# Nanobody edits against an archaeal VapC ribonuclease

The target was the ribonuclease VapC from Archaea.

Target sequence: MVYVEGLRGLCLDTDILVDYLRGPSEVVMSLFRLALDKDVMLSTTVINAFEVWLGVFLAPEPDRISKPTEEFLNSLVILDLDYEAAKEAGRLMATLRRKGTVIDVRDLLAGCIAKRYGLPMVTRNLRHYLRIDGLRVLPPEVALESLEKL

Starting nanobody, numbered sequentially along the chain: QVQLVETGGGLVQAGGSLRLSCAASGSPLSIYIMGWFRQAPGKEREFVATIGRNGGWTYYADSVKGRFTISRDNGKNMVYLQMHSLKPEDTAIYYCAANAKNLNLRPENADYWGQGTQVTVSS

All structures and outcomes described here came from computed predictions, not from measurements of binding.

## The CDR3 loop near target Ser75

The edit N102S was predicted to be neutral for binding, relative to the starting design. Binder Asn102, in CDR3, only grazed target Leu36 and Ser75, and the smaller serine did the same. Nearby, binder Asn104 gained a contact with Ser75, without evident benefit. The edit was not kept.

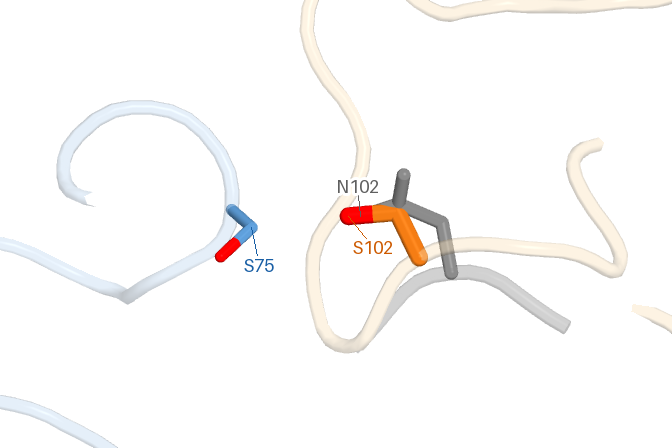
N102S beside target Ser75, with the old side chain in gray, the new one in orange and the target in blue. Here and below, any dashes link polar atoms that lie close in one sampled model; the text counts only contacts that most of the models share.

A100S seemed, in the prediction, to help binding, and this variant became the best design so far. Neither alanine nor serine at this CDR3 position made steady contact with the target, and binder Trp57 lost its hydrogen bond to target Asp39. The contacts did not explain the gain, although the added hydroxyl may have influenced the shape of the loop.

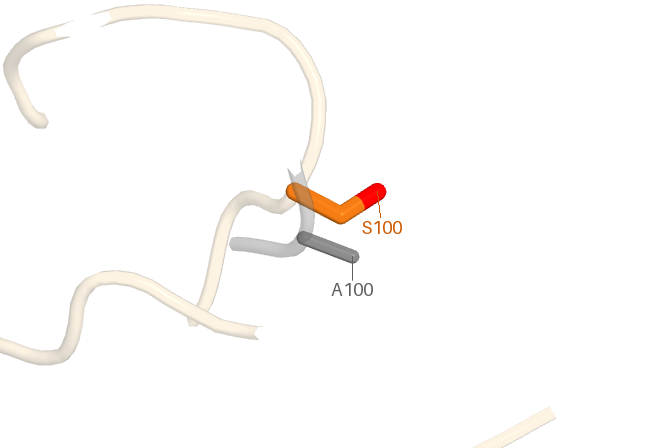
A100S, with no target residue close enough to be drawn.

With Ser100 in place, the predicted affinity of the N102S variant came out about even with that of the best design so far. Binder Asn102 now rested against target Ser75, whereas serine only brushed Ser75 and Leu36. Loosening this contact apparently cost little, and Asn102 stayed.

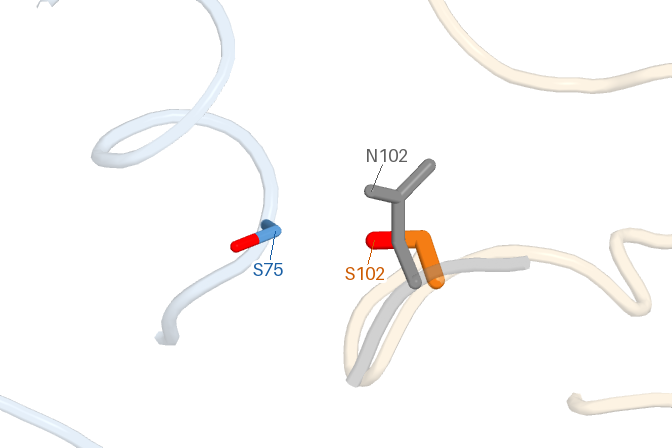
N102S on the Ser100 background, with target Ser75.

## Around target Leu36

For the R53V variant, the computed strength of binding shrank sharply. Binder Arg53, in CDR2, had lain against target Leu36 while making a backbone hydrogen bond to Asp39. Valine kept that bond but leaned on Asp39 instead of Leu36. Elsewhere, binder Leu103 lost contact with target Phe32, binder Trp57 regained its hydrogen bond to Asp39, and binder Asp62 was no longer near the like charge of target Asp80.

The long hydrocarbon stem of arginine can cover a nonpolar neighbor, and valine was probably too short to do so here. Arg53 was retained.

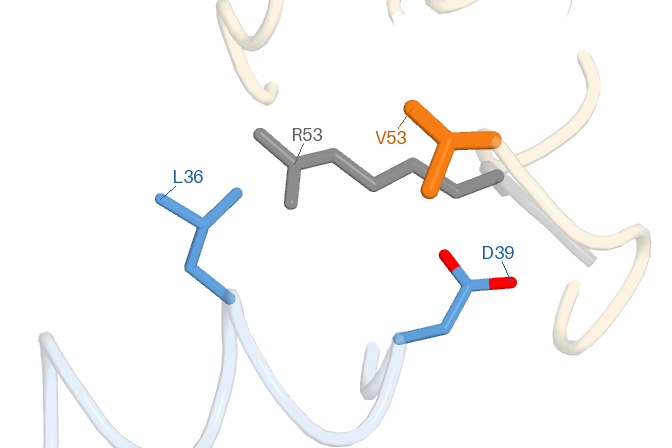
R53V, with target Leu36 and Asp39.

Carrying L103F, the binder formed a modelled interaction stronger than that of the best design so far. Binder Leu103, in CDR3, had touched target Phe32, Leu36 and Leu42. Phenylalanine gave up Phe32, kept both leucines, added Ala35 and Leu76, and formed a backbone-to-backbone hydrogen bond with Ser75. Binder Trp57 also recovered its bond to target Asp39, while binder Asn104 lost one to the backbone of target Leu76.

The broad aromatic ring probably filled this hydrophobic patch more completely than leucine had. The edit was carried forward alongside A100S.

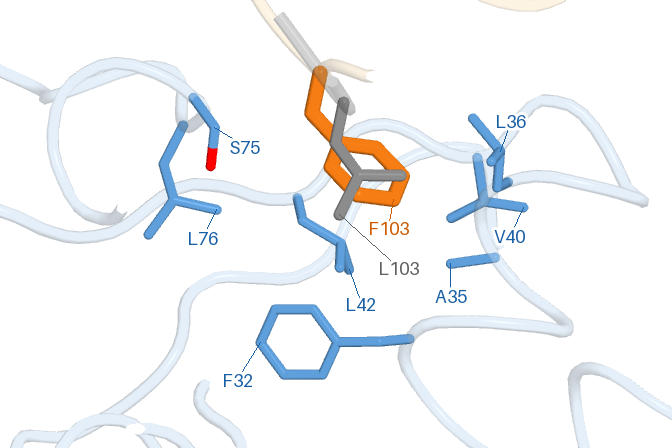
L103F among target Phe32, Ala35, Leu36, Val40, Leu42, Ser75 and Leu76.

## CDR3 along target Asn74 to Val77

On the A100S/L103F background, N102S was predicted to be neutral for binding. Serine sat against target Ser75 just as asparagine had, although binder Arg106 lost its hydrogen bond to the backbone of target Asn74. Either small polar side chain appeared adequate at this position, and the best design so far was unchanged.

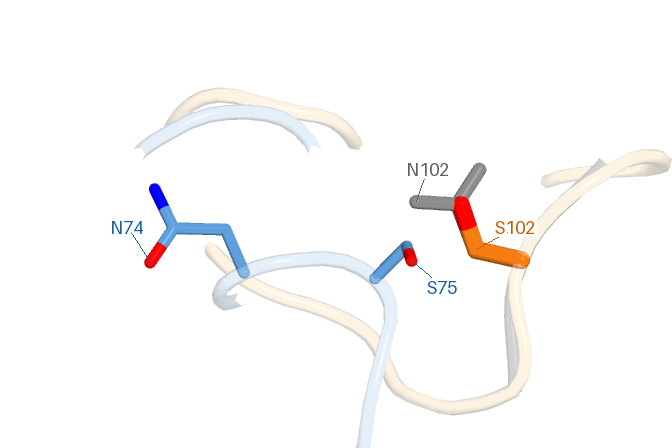
N102S on the A100S/L103F background, with target Asn74 and Ser75.

F103T seemed to hurt predicted binding badly. Threonine still reached target Leu36 and Leu42, but not Ala35 or Leu76. A hydrogen bond to the backbone of Ser75 took the place of the backbone-to-backbone bond, and binder Asn104 regained its bond to the backbone of target Leu76. These polar contacts apparently could not make up for putting a small hydroxyl-bearing residue where a large ring had covered nonpolar surface. Phe103 stayed.

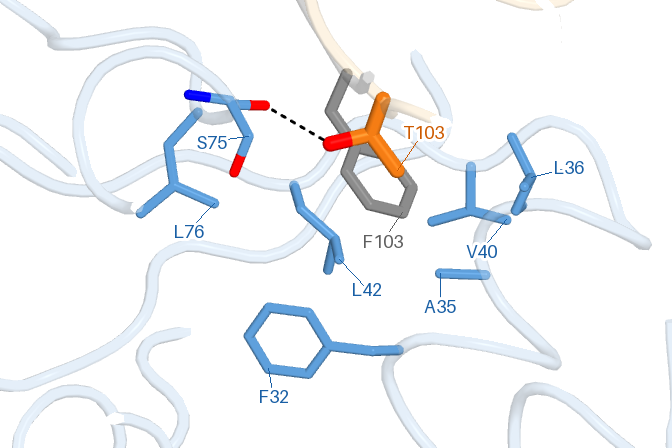
F103T among target Phe32, Ala35, Leu36, Val40, Leu42, Ser75 and Leu76.

The expected affinity of the N104L variant came out far behind that of the best design so far. Binder Asn104 had paired its backbone with that of target Ser75 and lain against Leu76 and Val77. With leucine, the binder could not be placed reliably on the target, so there were no new contacts to interpret. Hydrophobic neighbors evidently did not make this a site for leucine, and the edit was dropped.

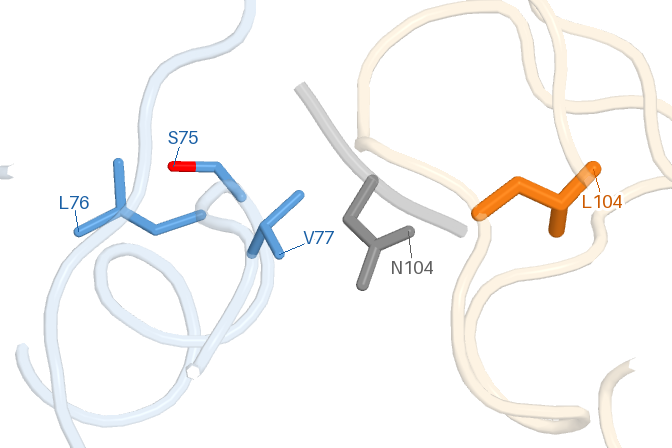
N104L, with target Ser75, Leu76 and Val77.

For the N102P variant, the modelled strength of binding fell steeply. Proline kept the contact with target Ser75, and binder Tyr59 gained one with target Tyr117, but binder Phe103 came away from target Ala35, Leu36 and Leu42.

Because serine had been tolerated here, loss of the asparagine side chain was an unlikely cause. Proline restricts backbone angles and lacks an amide hydrogen, so it probably bent the loop and displaced the neighboring ring. It was not kept.

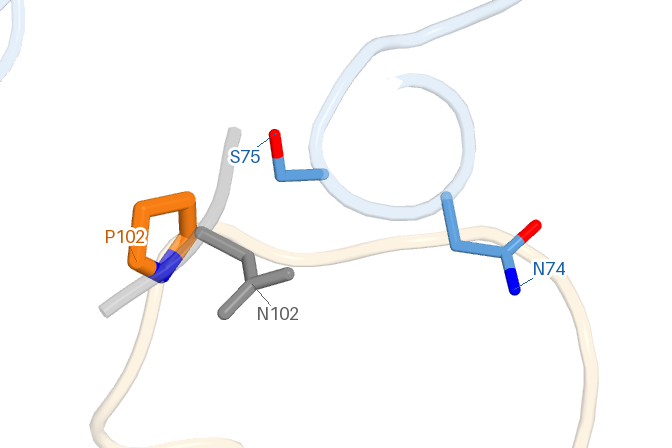
N102P, with target Asn74 and Ser75.

Carrying N104G, the binder was predicted to interact more weakly than the best design so far. Glycine preserved the backbone bond with target Ser75 but had no side chain to lay against Leu76 and Val77. Binder Phe103 also lost target Ala35, and binder Arg106 lost its bond to the backbone of target Asn74. Farther away, binder Tyr59 reached target Tyr117, and binder Asp62 came near the like charge of target Asp82. Lost side-chain contact and a looser loop could both have contributed, and the edit was set aside.

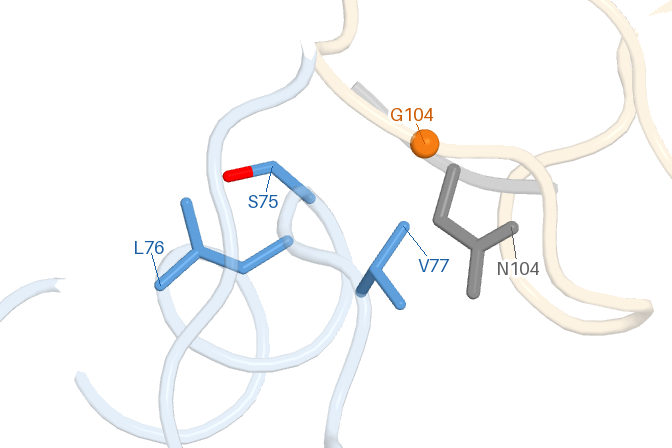
N104G, with target Ser75, Leu76 and Val77.

N104D was predicted to be highly detrimental to binding and was discarded. In place of the contacts of binder Asn104 with target Ser75, Leu76 and Val77, no dependable arrangement of the complex emerged. Aspartate has nearly the shape of asparagine, but it is negatively charged and its side chain cannot donate a hydrogen bond. A plausible inference was that charge suited this stretch of nonpolar side chains and backbone carbonyls poorly.

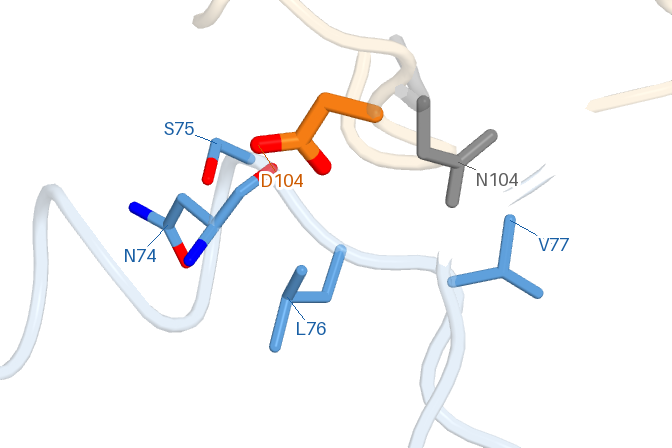
N104D, with target Asn74, Ser75, Leu76 and Val77.

N109F seemed, by computation, to hurt binding severely. Binder Asn109, later in CDR3, had made a hydrogen bond to the backbone of target Asn74, whereas phenylalanine merely lay against that residue. Binder Asn104 lost both its backbone bond with target Ser75 and its contact with Val77, and binder Phe103 lost target Ala35.

A new salt bridge between binder Arg106 and target Glu70 did not compensate. Replacing a polar anchor with a bulky ring probably shifted the loop, and Asn109 was retained.

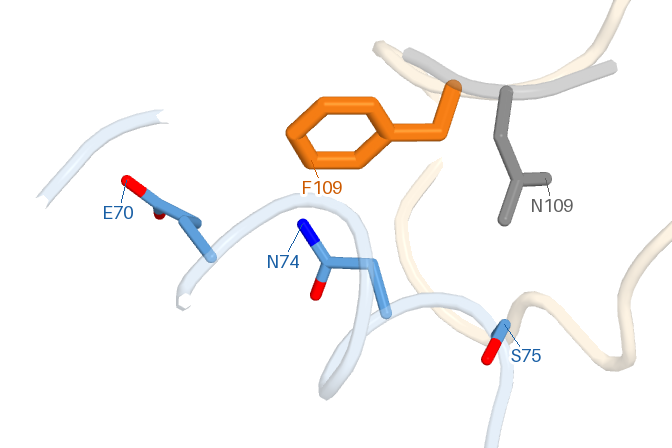
N109F, with target Glu70, Asn74 and Ser75.

## The CDR2 turn around target Asp39

The predicted affinity of the N54Q variant came out level with that of the best design so far. Binder Asn54 had made a backbone hydrogen bond to target Asp39, and the longer glutamine kept it while also resting against that residue. The extra contact brought no clear advantage, suggesting that the backbone bond mattered more than side-chain length. Asn54 stayed.

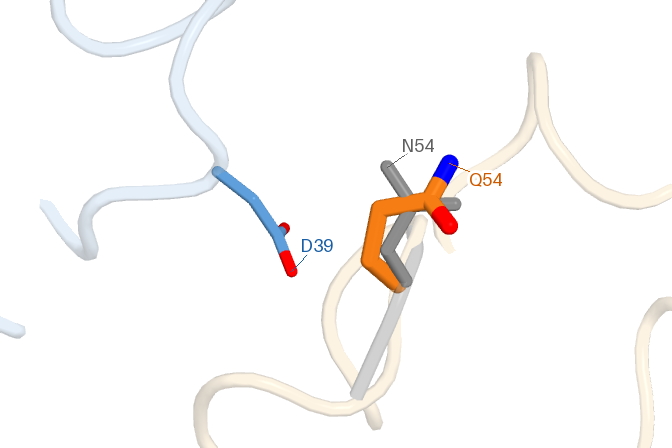
N54Q, with target Asp39.

For the G56R variant, the computed strength of binding grew. Binder Gly56 had offered only a backbone hydrogen bond to target Asp39. Arginine kept it, added a backbone bond to Arg8, lay against Asp39, and formed further hydrogen bonds to the backbones of target Leu7, Lys38 and Asp39.

Arginine carries several hydrogen-bond donors on a long, flexible stem, which probably suited the backbone carbonyls within its reach. G56R joined A100S/L103F in the best design so far.

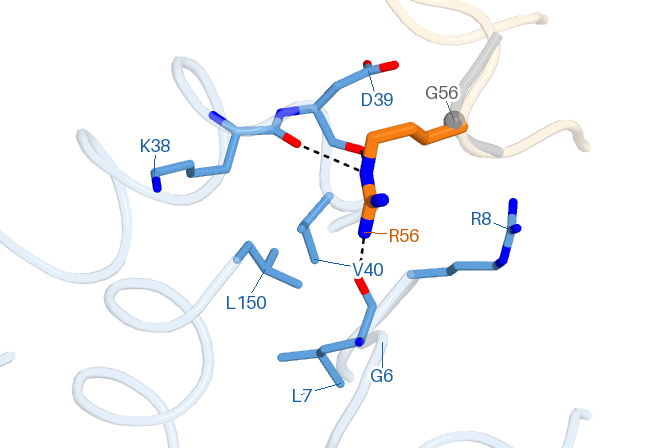
G56R among target Gly6, Leu7, Arg8, Lys38, Asp39, Val40 and Leu150.

Carrying N102S on this new background, the binder formed a modelled interaction that about matched that of the best design so far. Both side chains touched target Ser75. Binder Arg53 lost a hydrogen bond to the backbone of target Leu36, with no clear consequence, and the edit was again left out.

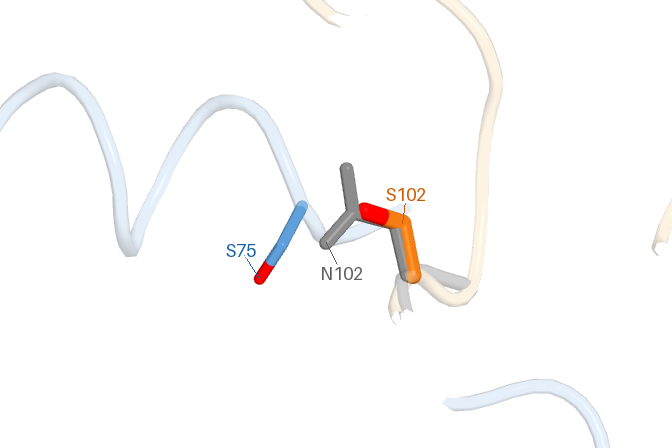
N102S on the G56R/A100S/L103F background, with target Ser75.

G55L was expected to be strongly detrimental to binding. Binder Gly55 had made a backbone hydrogen bond to target Asp39, but leucine hardly reached that residue. Binder Arg56 lost its own backbone bond to Asp39, and binder Trp57 lost contact with target Val40. Glycine can adopt backbone angles and fit spaces that other residues cannot, so leucine probably distorted the turn. Gly55 was kept.

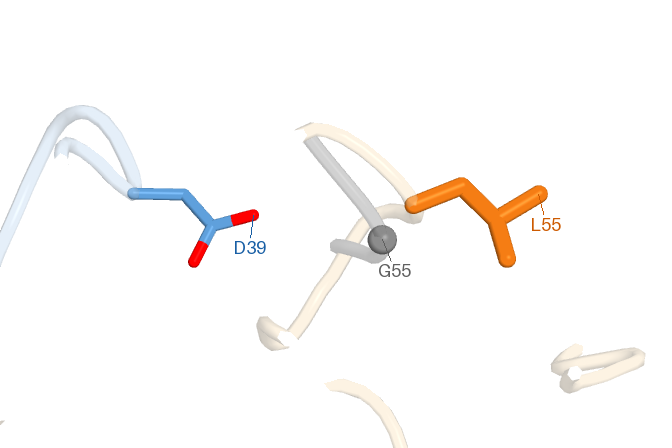
G55L, with target Asp39.

## CDR3 beside target Leu76 and Val77

N104Q seemed to help predicted binding and was carried forward. Like asparagine, binder Gln104 paired its backbone with target Ser75 and lay against Leu76 and Val77, so the contacts did not explain the gain. The extra methylene may have improved the fit. Since leucine, glycine and aspartate had all fared worse than asparagine, the position appeared to prefer an uncharged amide.

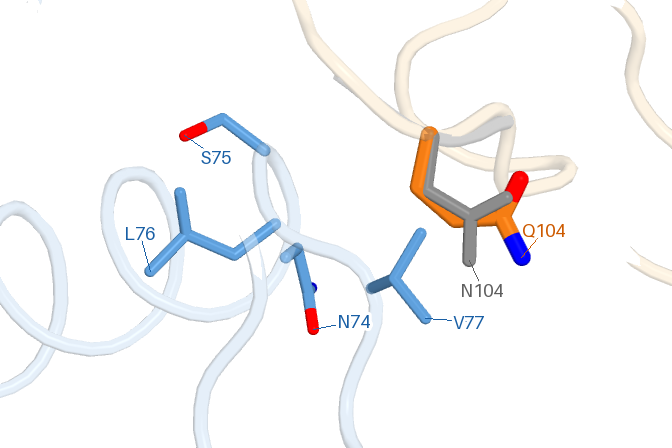
N104Q, with target Asn74, Ser75, Leu76 and Val77.

## The whole interface

The best design overall carried G56R/A100S/L103F/N104Q. Its interface was modelled with confidence, and it was predicted to bind far better than the starting nanobody.

Final sequence: QVQLVETGGGLVQAGGSLRLSCAASGSPLSIYIMGWFRQAPGKEREFVATIGRNGRWTYYADSVKGRFTISRDNGKNMVYLQMHSLKPEDTAIYYCAANSKNFQLRPENADYWGQGTQVTVSS

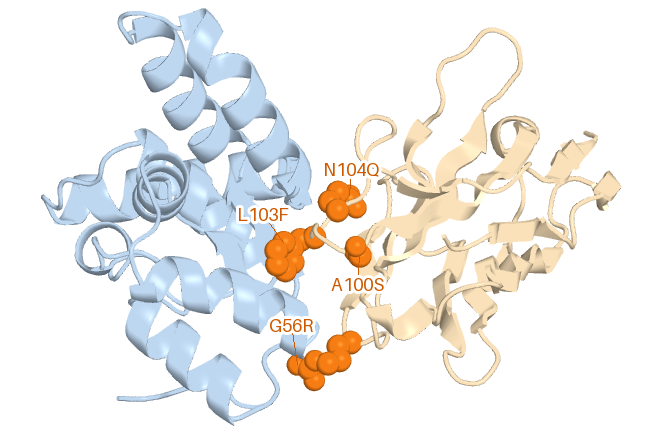
The final complex, with the target in pale blue, the binder in pale orange and the side chains that differ from the start as orange spheres.

The predictions favored a binder that held VapC with both CDR2 and CDR3. In CDR2, binder positions 53 to 56 made backbone hydrogen bonds to target Asp39. The preferred residues were a long arginine at 53 to reach target Leu36, either amide at 54, glycine at 55, and arginine at 56 to bond with the target backbone. Binder Trp57 and Tyr59 covered target Val40, Met41, Val77 and Leu79 between them, though neither was edited.

In CDR3, the predictions favored a large aromatic residue at 103 for the hydrophobic patch, a neutral amide at 104, preferably glutamine, and asparagine at 109, which joined binder Arg106 in bonding to the backbone of target Asn74. Serine was preferred to alanine at 100 for reasons that remained unclear, and position 102 accepted asparagine or serine. The changes to avoid, on these predictions, were small branched residues at 53 or 103, bulky hydrophobic residues at 55 or 109, proline at 102, and leucine, glycine or aspartate at 104.